The target is a DUF4188 domain-containing protein.

Target sequence: MYEVEITNRETVVFVNSIRARSFKGFCWLWWHVPVIIRSVKRHYGAYECIPALVNPLQIVMVSYWLSYRELGEYYQSPFHWRLMDFVKRNPDALGMYFERYAPEKSGKYINGEFGLAKNFRRKL

Starting nanobody, numbered sequentially rather than by an antibody scheme: QVQLQESGGGLVQPGGSLRLSCAASGGTFSDNAMSWVRQAPGEGREWVSSISGSGRSIFYADSVKGRFTIARDNVKNTLYLLMDSLKSDDTAVYYCAKGDLDEYFDPSVHWGQGTQVTVSS

The predicted pose of the binder on its target:
């Protein structure tokens, strides 16, 4: 079991979820799941991306970023603009939330590198 | 509080070029992502291109990729769009938009007045 040293206090954890509320929303969501994951994993400053299926109608993704600046740059990505365009044209198709968190202190880690541990060094 | 003013629009022939500018006043520009958005007559607004505050991340819509170039000058507080190989489908009012780091649902919350670009033979 180990902890990590958080040497960058600007790091931010981004939690988002999308739930389909219509057939069109369901089709759009499932068509775009690979694009969603790839867009975050390939973005500069995203050092961890954890997608999860809540149920067939809803996904949650937890992503870890070097700072608000890199996350804010992601907000301007082609995928994010496409999502917002879909939501404007189909206002009842998706339920969504987005939350941002700053880590208070290190977690505890066993038998793997997860979350903050993907970016920060282990404490002695 | 930020005032955005687009300029450089005009009438051009197909295949022509234009350089749009967006000057910002009354606020900071340097840490914000900036975007170009266009609206053709009778249509909704269409995202064209975005550039990060640092200039490191640059994005284009598929319809303009390879023909348009976005750039920024943080010293002059100015955003640019160099448009080459213009087509009639590019005819629209072009808007400069400033991103807000706190707005996920509306990545561009401040808009300029727009500049008209008309491409006709």
């Amino acid at each position: 079991m180990y902890e990590v040293e958080i040497t960058n206090r600007e790091t931010v954890v981004f939690v988002n979820s999308i739930r389909a509320r219509s057939f069109k929303g369901f089709c759009w969501l499932w068509w775009h799941v690979p694009v969603i994951i790839r867009s975050v994993k390939r973005h500069y400053g995203a050092y961890e991306c954890i997608p999860a299926l809540v149920n067939p109608l809803q996904i949650v993704m937890v992503s870890y970023w070097l700072s608000y600046r890199e996350l804010g740059e992601y907000y301007q990505s082609p995928f994010h603009w496409r999502l917002m365009d879909f939501v404007k044209r189909n206002p009842d198709a998706l339920g969504m939330y987005f939350e941002r968190y700053a880590p208070e202190k290190s977690g505890k880690y066993i038998n793997g590198e997860f979350g903050l541990a993907k970016n920060f060094r282990r404490k002695l | 509080q930020v005032q955005l003013q687009e300029s450089g629009g005009g009438l051009v022939q197909p295949g022509g070029s234009l350089r749009l500018s967006c000057a910002a006043s009354g606020g900071t520009f340097s840490d914000n992502a900036m975007s170009w958005v266009r609206q053709a007559p009778g249509e909704g607004r269409e995202w064209v291109s975005s550039i990060s505050g640092s200039g490191r991340s640059i994005f284009y819509a598929d319809s303009v990729k390879g023909r348009f170039t976005i750039a920024r000058d943080n010293v002059k507080n100015t955003l640019y769009l160099l448009m080459d190989s213009l087509k009639s489908d590019d005819t629209a009012v072009y808007y400069c938009a400033k991103g807000d780091l706190d707005e996920y649902f509306d990545p561009s919350v401040h808009w300029g007045q727009g500049t008209q670009v008309t491409v006709s033979s």

All structures and outcomes described here are computed predictions, plausible but untested by experiment.

The first candidate carries Y104I/F105Y in CDR3, and its predicted effect is to reduce binding relative to the starting design. Neither molecule can be placed reliably on the target, so contacts cannot explain the difference. The starting design remains the current lead.

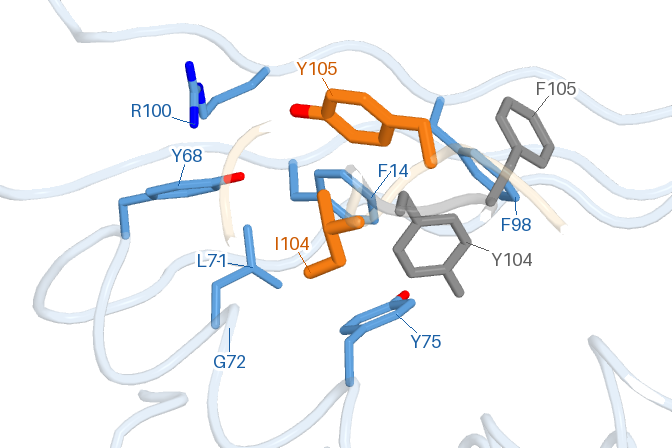
Y104I/F105Y near target residues including F14, Y75 and F98, with old side chains gray, new ones orange and target residues blue. Here and below, any dashes link polar atoms that lie close in one sampled model; a bond that most other predictions lack is treated as absent in the text.

The binder with S50Y, in CDR2, is predicted to outbind the current lead. The complex now has a well-defined arrangement, in which the tyrosine lies against the target's H43, S77 and P78 and hydrogen bonds to H43 and the backbone of E73. A large ring with a polar tip probably spans a gap that serine cannot. S50Y is carried forward.

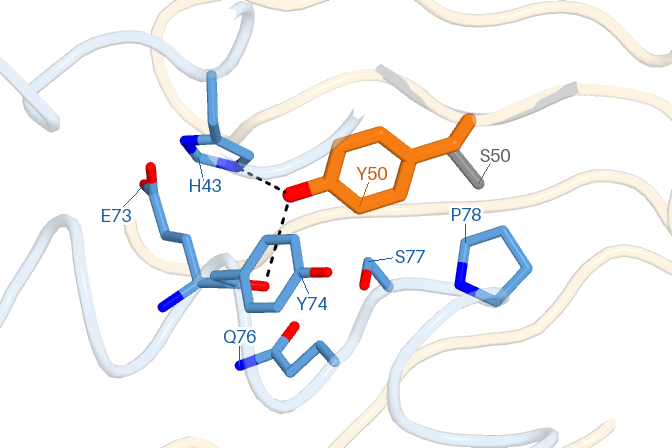
S50Y among target H43, E73, S77 and P78, with the old binder laid onto the new pose.

Introducing P107L into CDR3 leaves predicted affinity about the same. Proline touches the target's M84, whereas leucine touches Q76. The binder's L101 and F105 gain contacts, but its Y104 loses those with target F14, N16 and Y75. These shifts may cancel out, and the change is not kept.

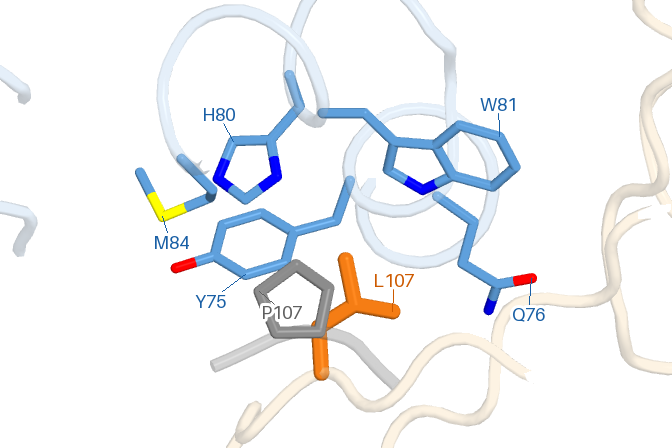
P107L beside target Q76, W81 and M84.

What G53K/Y104L does to modelled binding is weaken it greatly, leaving no dependable placement. In the current lead, the backbone of CDR2's G53 hydrogen bonds to target E73. The binder's Y104 nestles among target F14, Y75, H80, M96 and F98, and hydrogen bonds to N16 and, through its own backbone, H80. Lysine may crowd CDR2, or leucine may underfill this largely aromatic pocket, but the two effects cannot be separated.

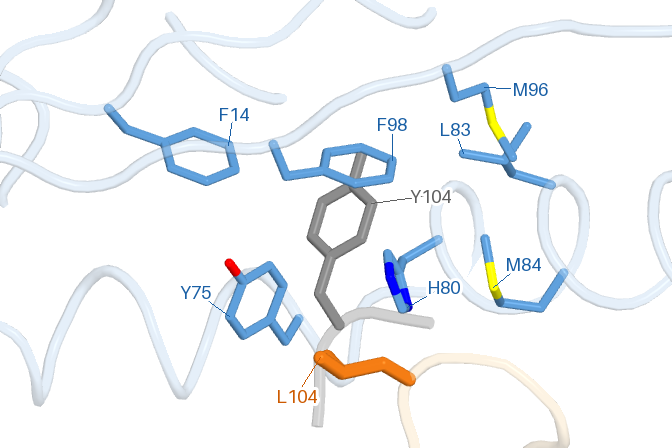
Y104L with target F14, Y75, H80, M96 and F98.

The expected effect of Y104R/V109S, both in CDR3, is to reduce binding, and the placement again becomes uncertain. Arginine would bring a charge into the mostly nonpolar pocket, while serine removes the hydrophobic surface that binder V109 offers to target W81. Either could be responsible, and neither is kept.

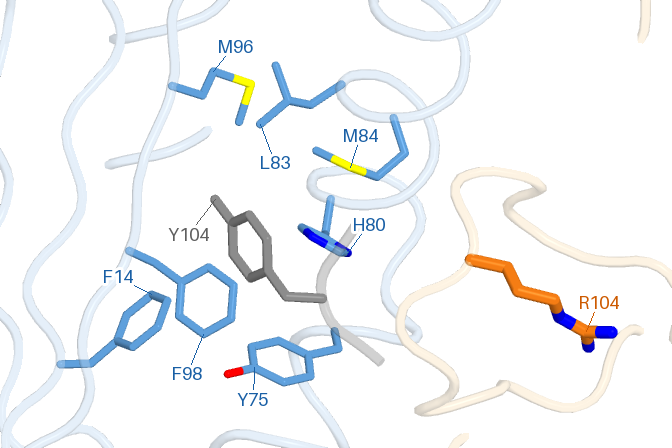
Y104R laid onto the earlier design's pose, near target F14, Y75, H80 and F98.

The binder with Y50F/F59Y, both in CDR2, roughly matches the current lead in predicted binding. Its F50 loses both tyrosine hydrogen bonds but still rests on target H43, S77 and P78, and adds Q76. Its Y59 gains a hydrogen bond to target H43 and keeps touching F79, while letting go of S39 and R42. Binder Y104 also loses its backbone bond to target H80. Keeping both rings may matter more than where the hydroxyl sits, though the changes could be offsetting each other. The current lead stands.

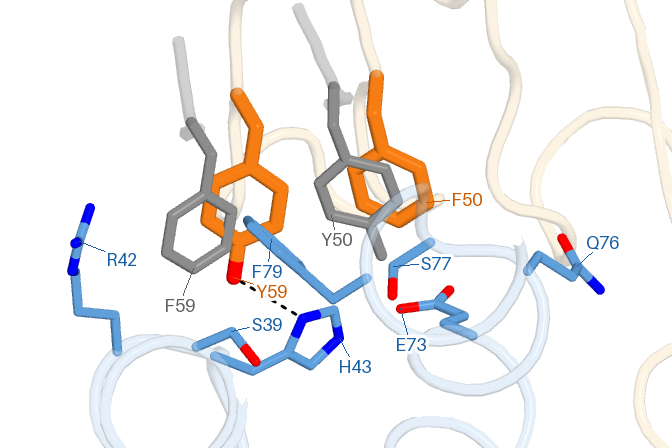
Y50F/F59Y with target S39, R42, H43, S77 and F79.

Introducing D31E into CDR1 leaves computed affinity essentially unchanged. Aspartate forms a salt bridge with target R69, whereas the longer glutamate only grazes R69 and Q76. New contacts elsewhere, including binder S35 and A97 against target W81, may compensate, or the bridge may contribute little. D31 stays.

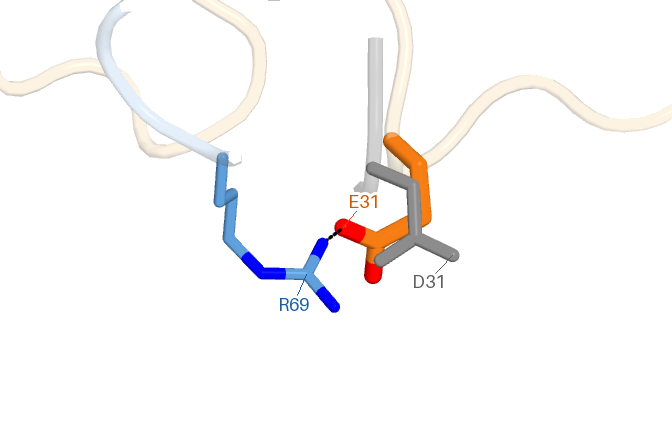
D31E beside target R69.

What L101S/E103D does to predicted binding is strengthen it. In CDR3, L101 touches target G72 and E73 and makes a backbone hydrogen bond to Y68; with serine, the backbone bonds to target Q76 instead. Binder position 103 only brushes the target with either acidic residue. Shorter side chains may let the loop settle more comfortably, but neither change can be credited alone. Both join S50Y in the current lead.

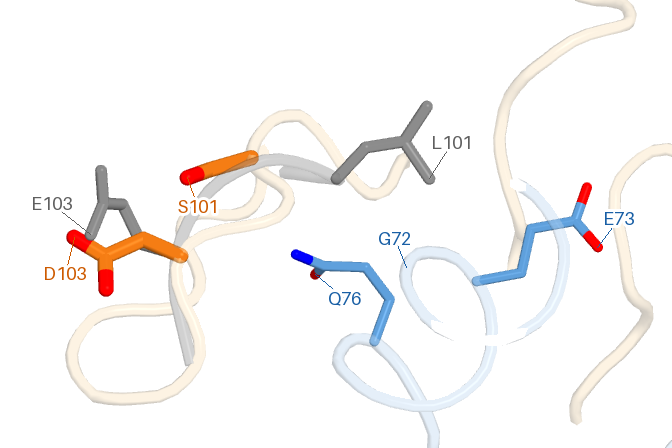
L101S/E103D near target G72, E73 and Q76.

The modelled effect of G99M, in CDR3, is to reduce binding. Glycine hardly reaches target Q76, while methionine presses against both Q76 and W81. Despite this and other gains, the binder loses the D31 salt bridge, the Y50 packing against target H43 and the G53 bond to target E73. The added bulk seems to shift neighbouring loops, so glycine is retained.

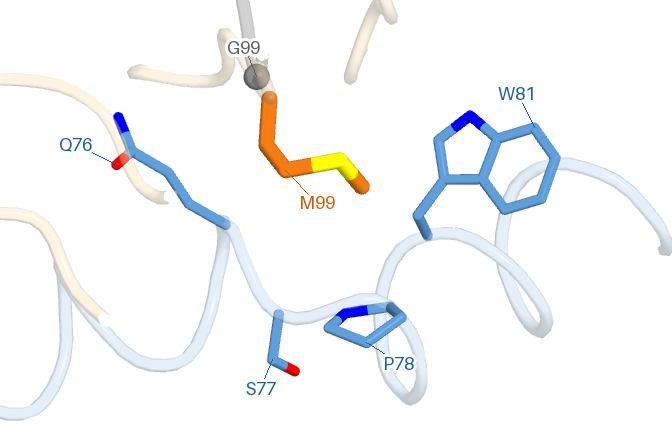
G99M near target Q76 and W81, with the old binder laid onto the new pose.

The binder with P107L, now made alongside S101 and D103, is predicted to underperform the current lead. Leucine trades proline's contacts with target H80 and M84 for W81. Hydrogen bonds from binder S101 to target Q76 and from binder D102 to target Y68 disappear. A previously neutral change is thus costly here, perhaps because the altered loop relies more on proline's rigidity.

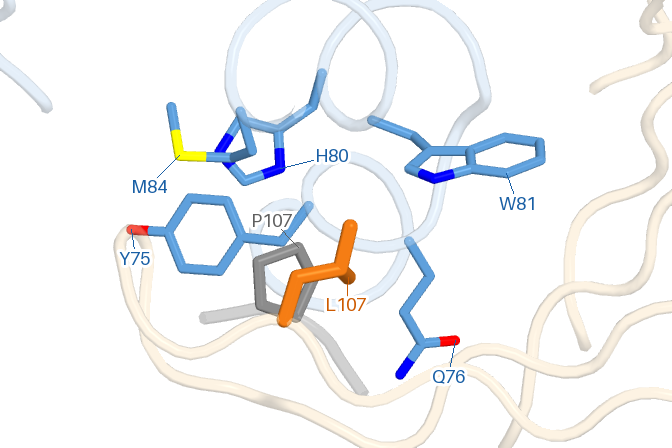
P107L with target Q76, H80, W81 and M84.

Introducing Y50S, which restores the original CDR2 residue, sharply decreases predicted affinity. Serine touches target Q76 and bonds to its backbone, but gives up tyrosine's contacts with H43, E73, S77 and P78. Binder S57 also parts from target H43 and Y44, and the D31 salt bridge breaks. Gains elsewhere fall short, supporting the idea that the ring anchors CDR2.

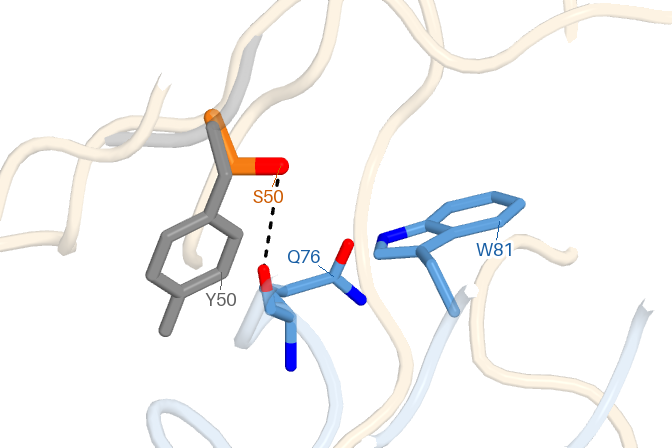
Y50S near target Q76 and W81, with the old binder laid onto the new pose.

What Y104Q does to computed binding is weaken it. Glutamine keeps the backbone bond to target H80, touches Y75 and F98, and adds a hydrogen bond to Y75. However, it loses the bond to N16 and the packing against F14, H80, M84 and M96. This candidate isolates binder position 104, and suggests that a slim polar side chain cannot fill the pocket as tyrosine does.

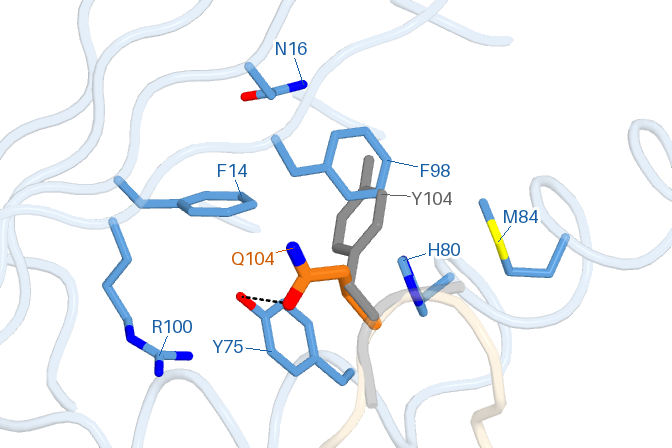
Y104Q among target F14, N16, Y75, H80, M84 and F98.

F105Y, at the next CDR3 position, does essentially nothing to predicted binding. Either ring lies against target M96 and F98, and binder D102 picks up a contact with target G72. The hydroxyl appears tolerated without being useful, so F105 stays.

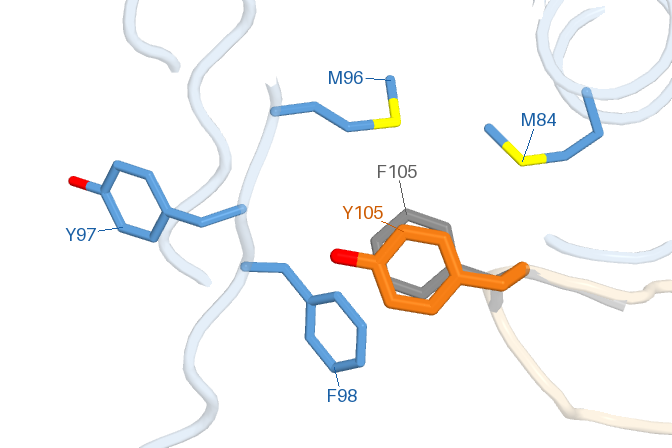
F105Y beside target M96 and F98.

The binder with F59L, in CDR2, is expected to fall far short of the current lead. Phenylalanine spans target S39, R42, H43 and F79, while leucine reaches only F79. Over in CDR3, D102 also loses its hold on target Y68. Hydrophobicity alone seems insufficient, and a broad ring may help orient the whole binder.

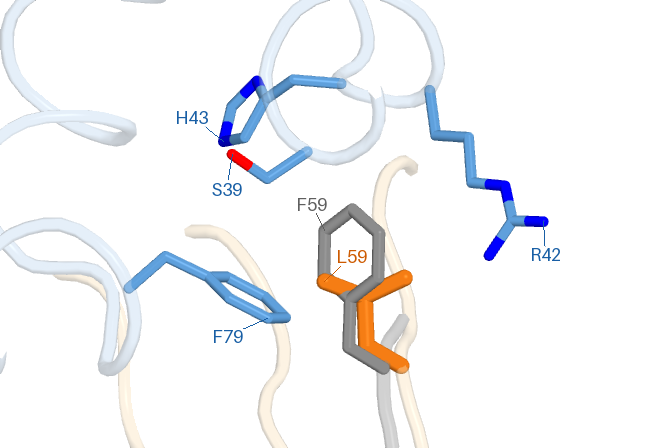
F59L with target S39, R42, H43 and F79.

Introducing F105L into CDR3 decreases modelled affinity. Leucine still touches target F98 but no longer M96. Binder Y104 loses that methionine too, and binder D102 loses packing and a hydrogen bond with target Y68. Since tyrosine is tolerated here, an aromatic ring probably helps support the surrounding loop. The change is dropped.

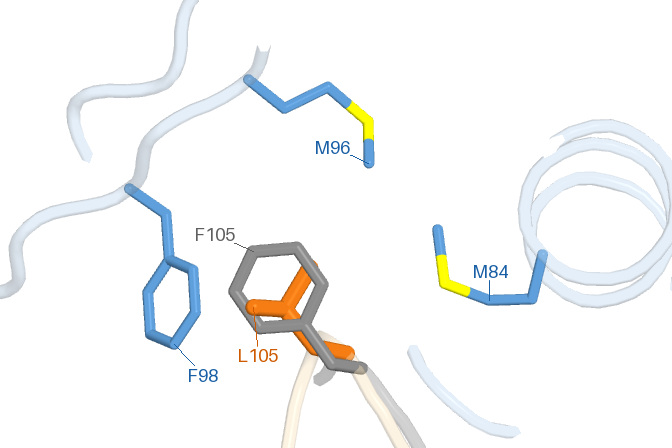
F105L near target M84, M96 and F98.

What S35N, in CDR1, does to predicted binding is strengthen it greatly. Serine has no consistent contact with the target, whereas asparagine hydrogen bonds to the backbone of target Q76 and rests against W81. That same glutamine gains packing from binder Y50 and a hydrogen bond from the backbone of binder S108. The slightly longer amide probably reaches a partner that serine misses and draws the loops together around it. The change is kept.

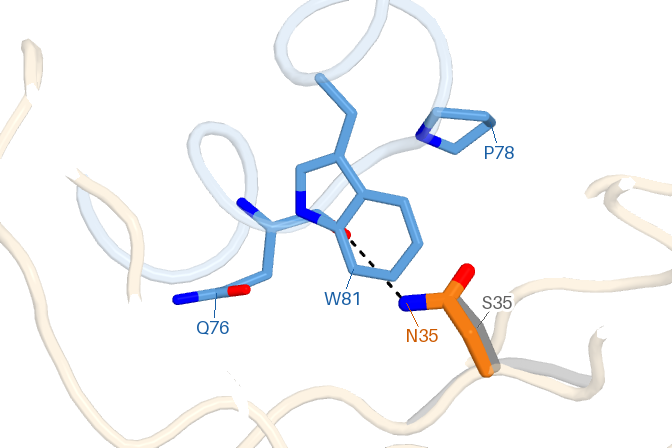
S35N with target Q76, P78 and W81.

The best design overall is S35N/S50Y/L101S/E103D. It has a confidently modelled interface and is predicted to bind far better than the starting nanobody.

Its sequence is: QVQLQESGGGLVQPGGSLRLSCAASGGTFSDNAMNWVRQAPGEGREWVSYISGSGRSIFYADSVKGRFTIARDNVKNTLYLLMDSLKSDDTAVYYCAKGDSDDYFDPSVHWGQGTQVTVSS

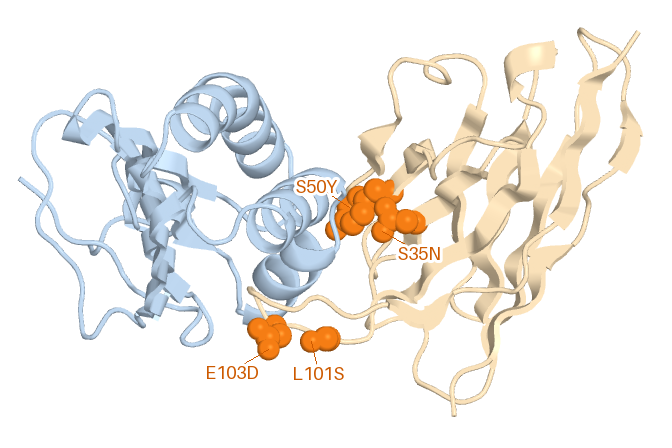
The whole final complex, with the target pale blue, the binder pale orange and the side chains of S35N/S50Y/L101S/E103D as orange spheres.

The predictions favor a binder that sets aromatic rings on two patches of this target. In CDR2, Y50 covers target H43, S77 and P78, while F59 covers target S39, R42 and F79. In CDR3, Y104 fills the pocket lined by target F14, Y75, H80, M84, M96 and F98 and bonds to N16, with phenylalanine or tyrosine beside it at binder position 105.

Between these patches, they favor compact polar residues around target Q76: asparagine at binder position 35, and serine at 101, which is supported only in combination with D103. Binder position 31 accepts either acidic residue. The changes to avoid are replacing the rings at binder positions 50, 59, 104 or 105 with nonaromatic side chains, adding bulk at G99, and exchanging P107 for leucine once S101 and D103 are in place.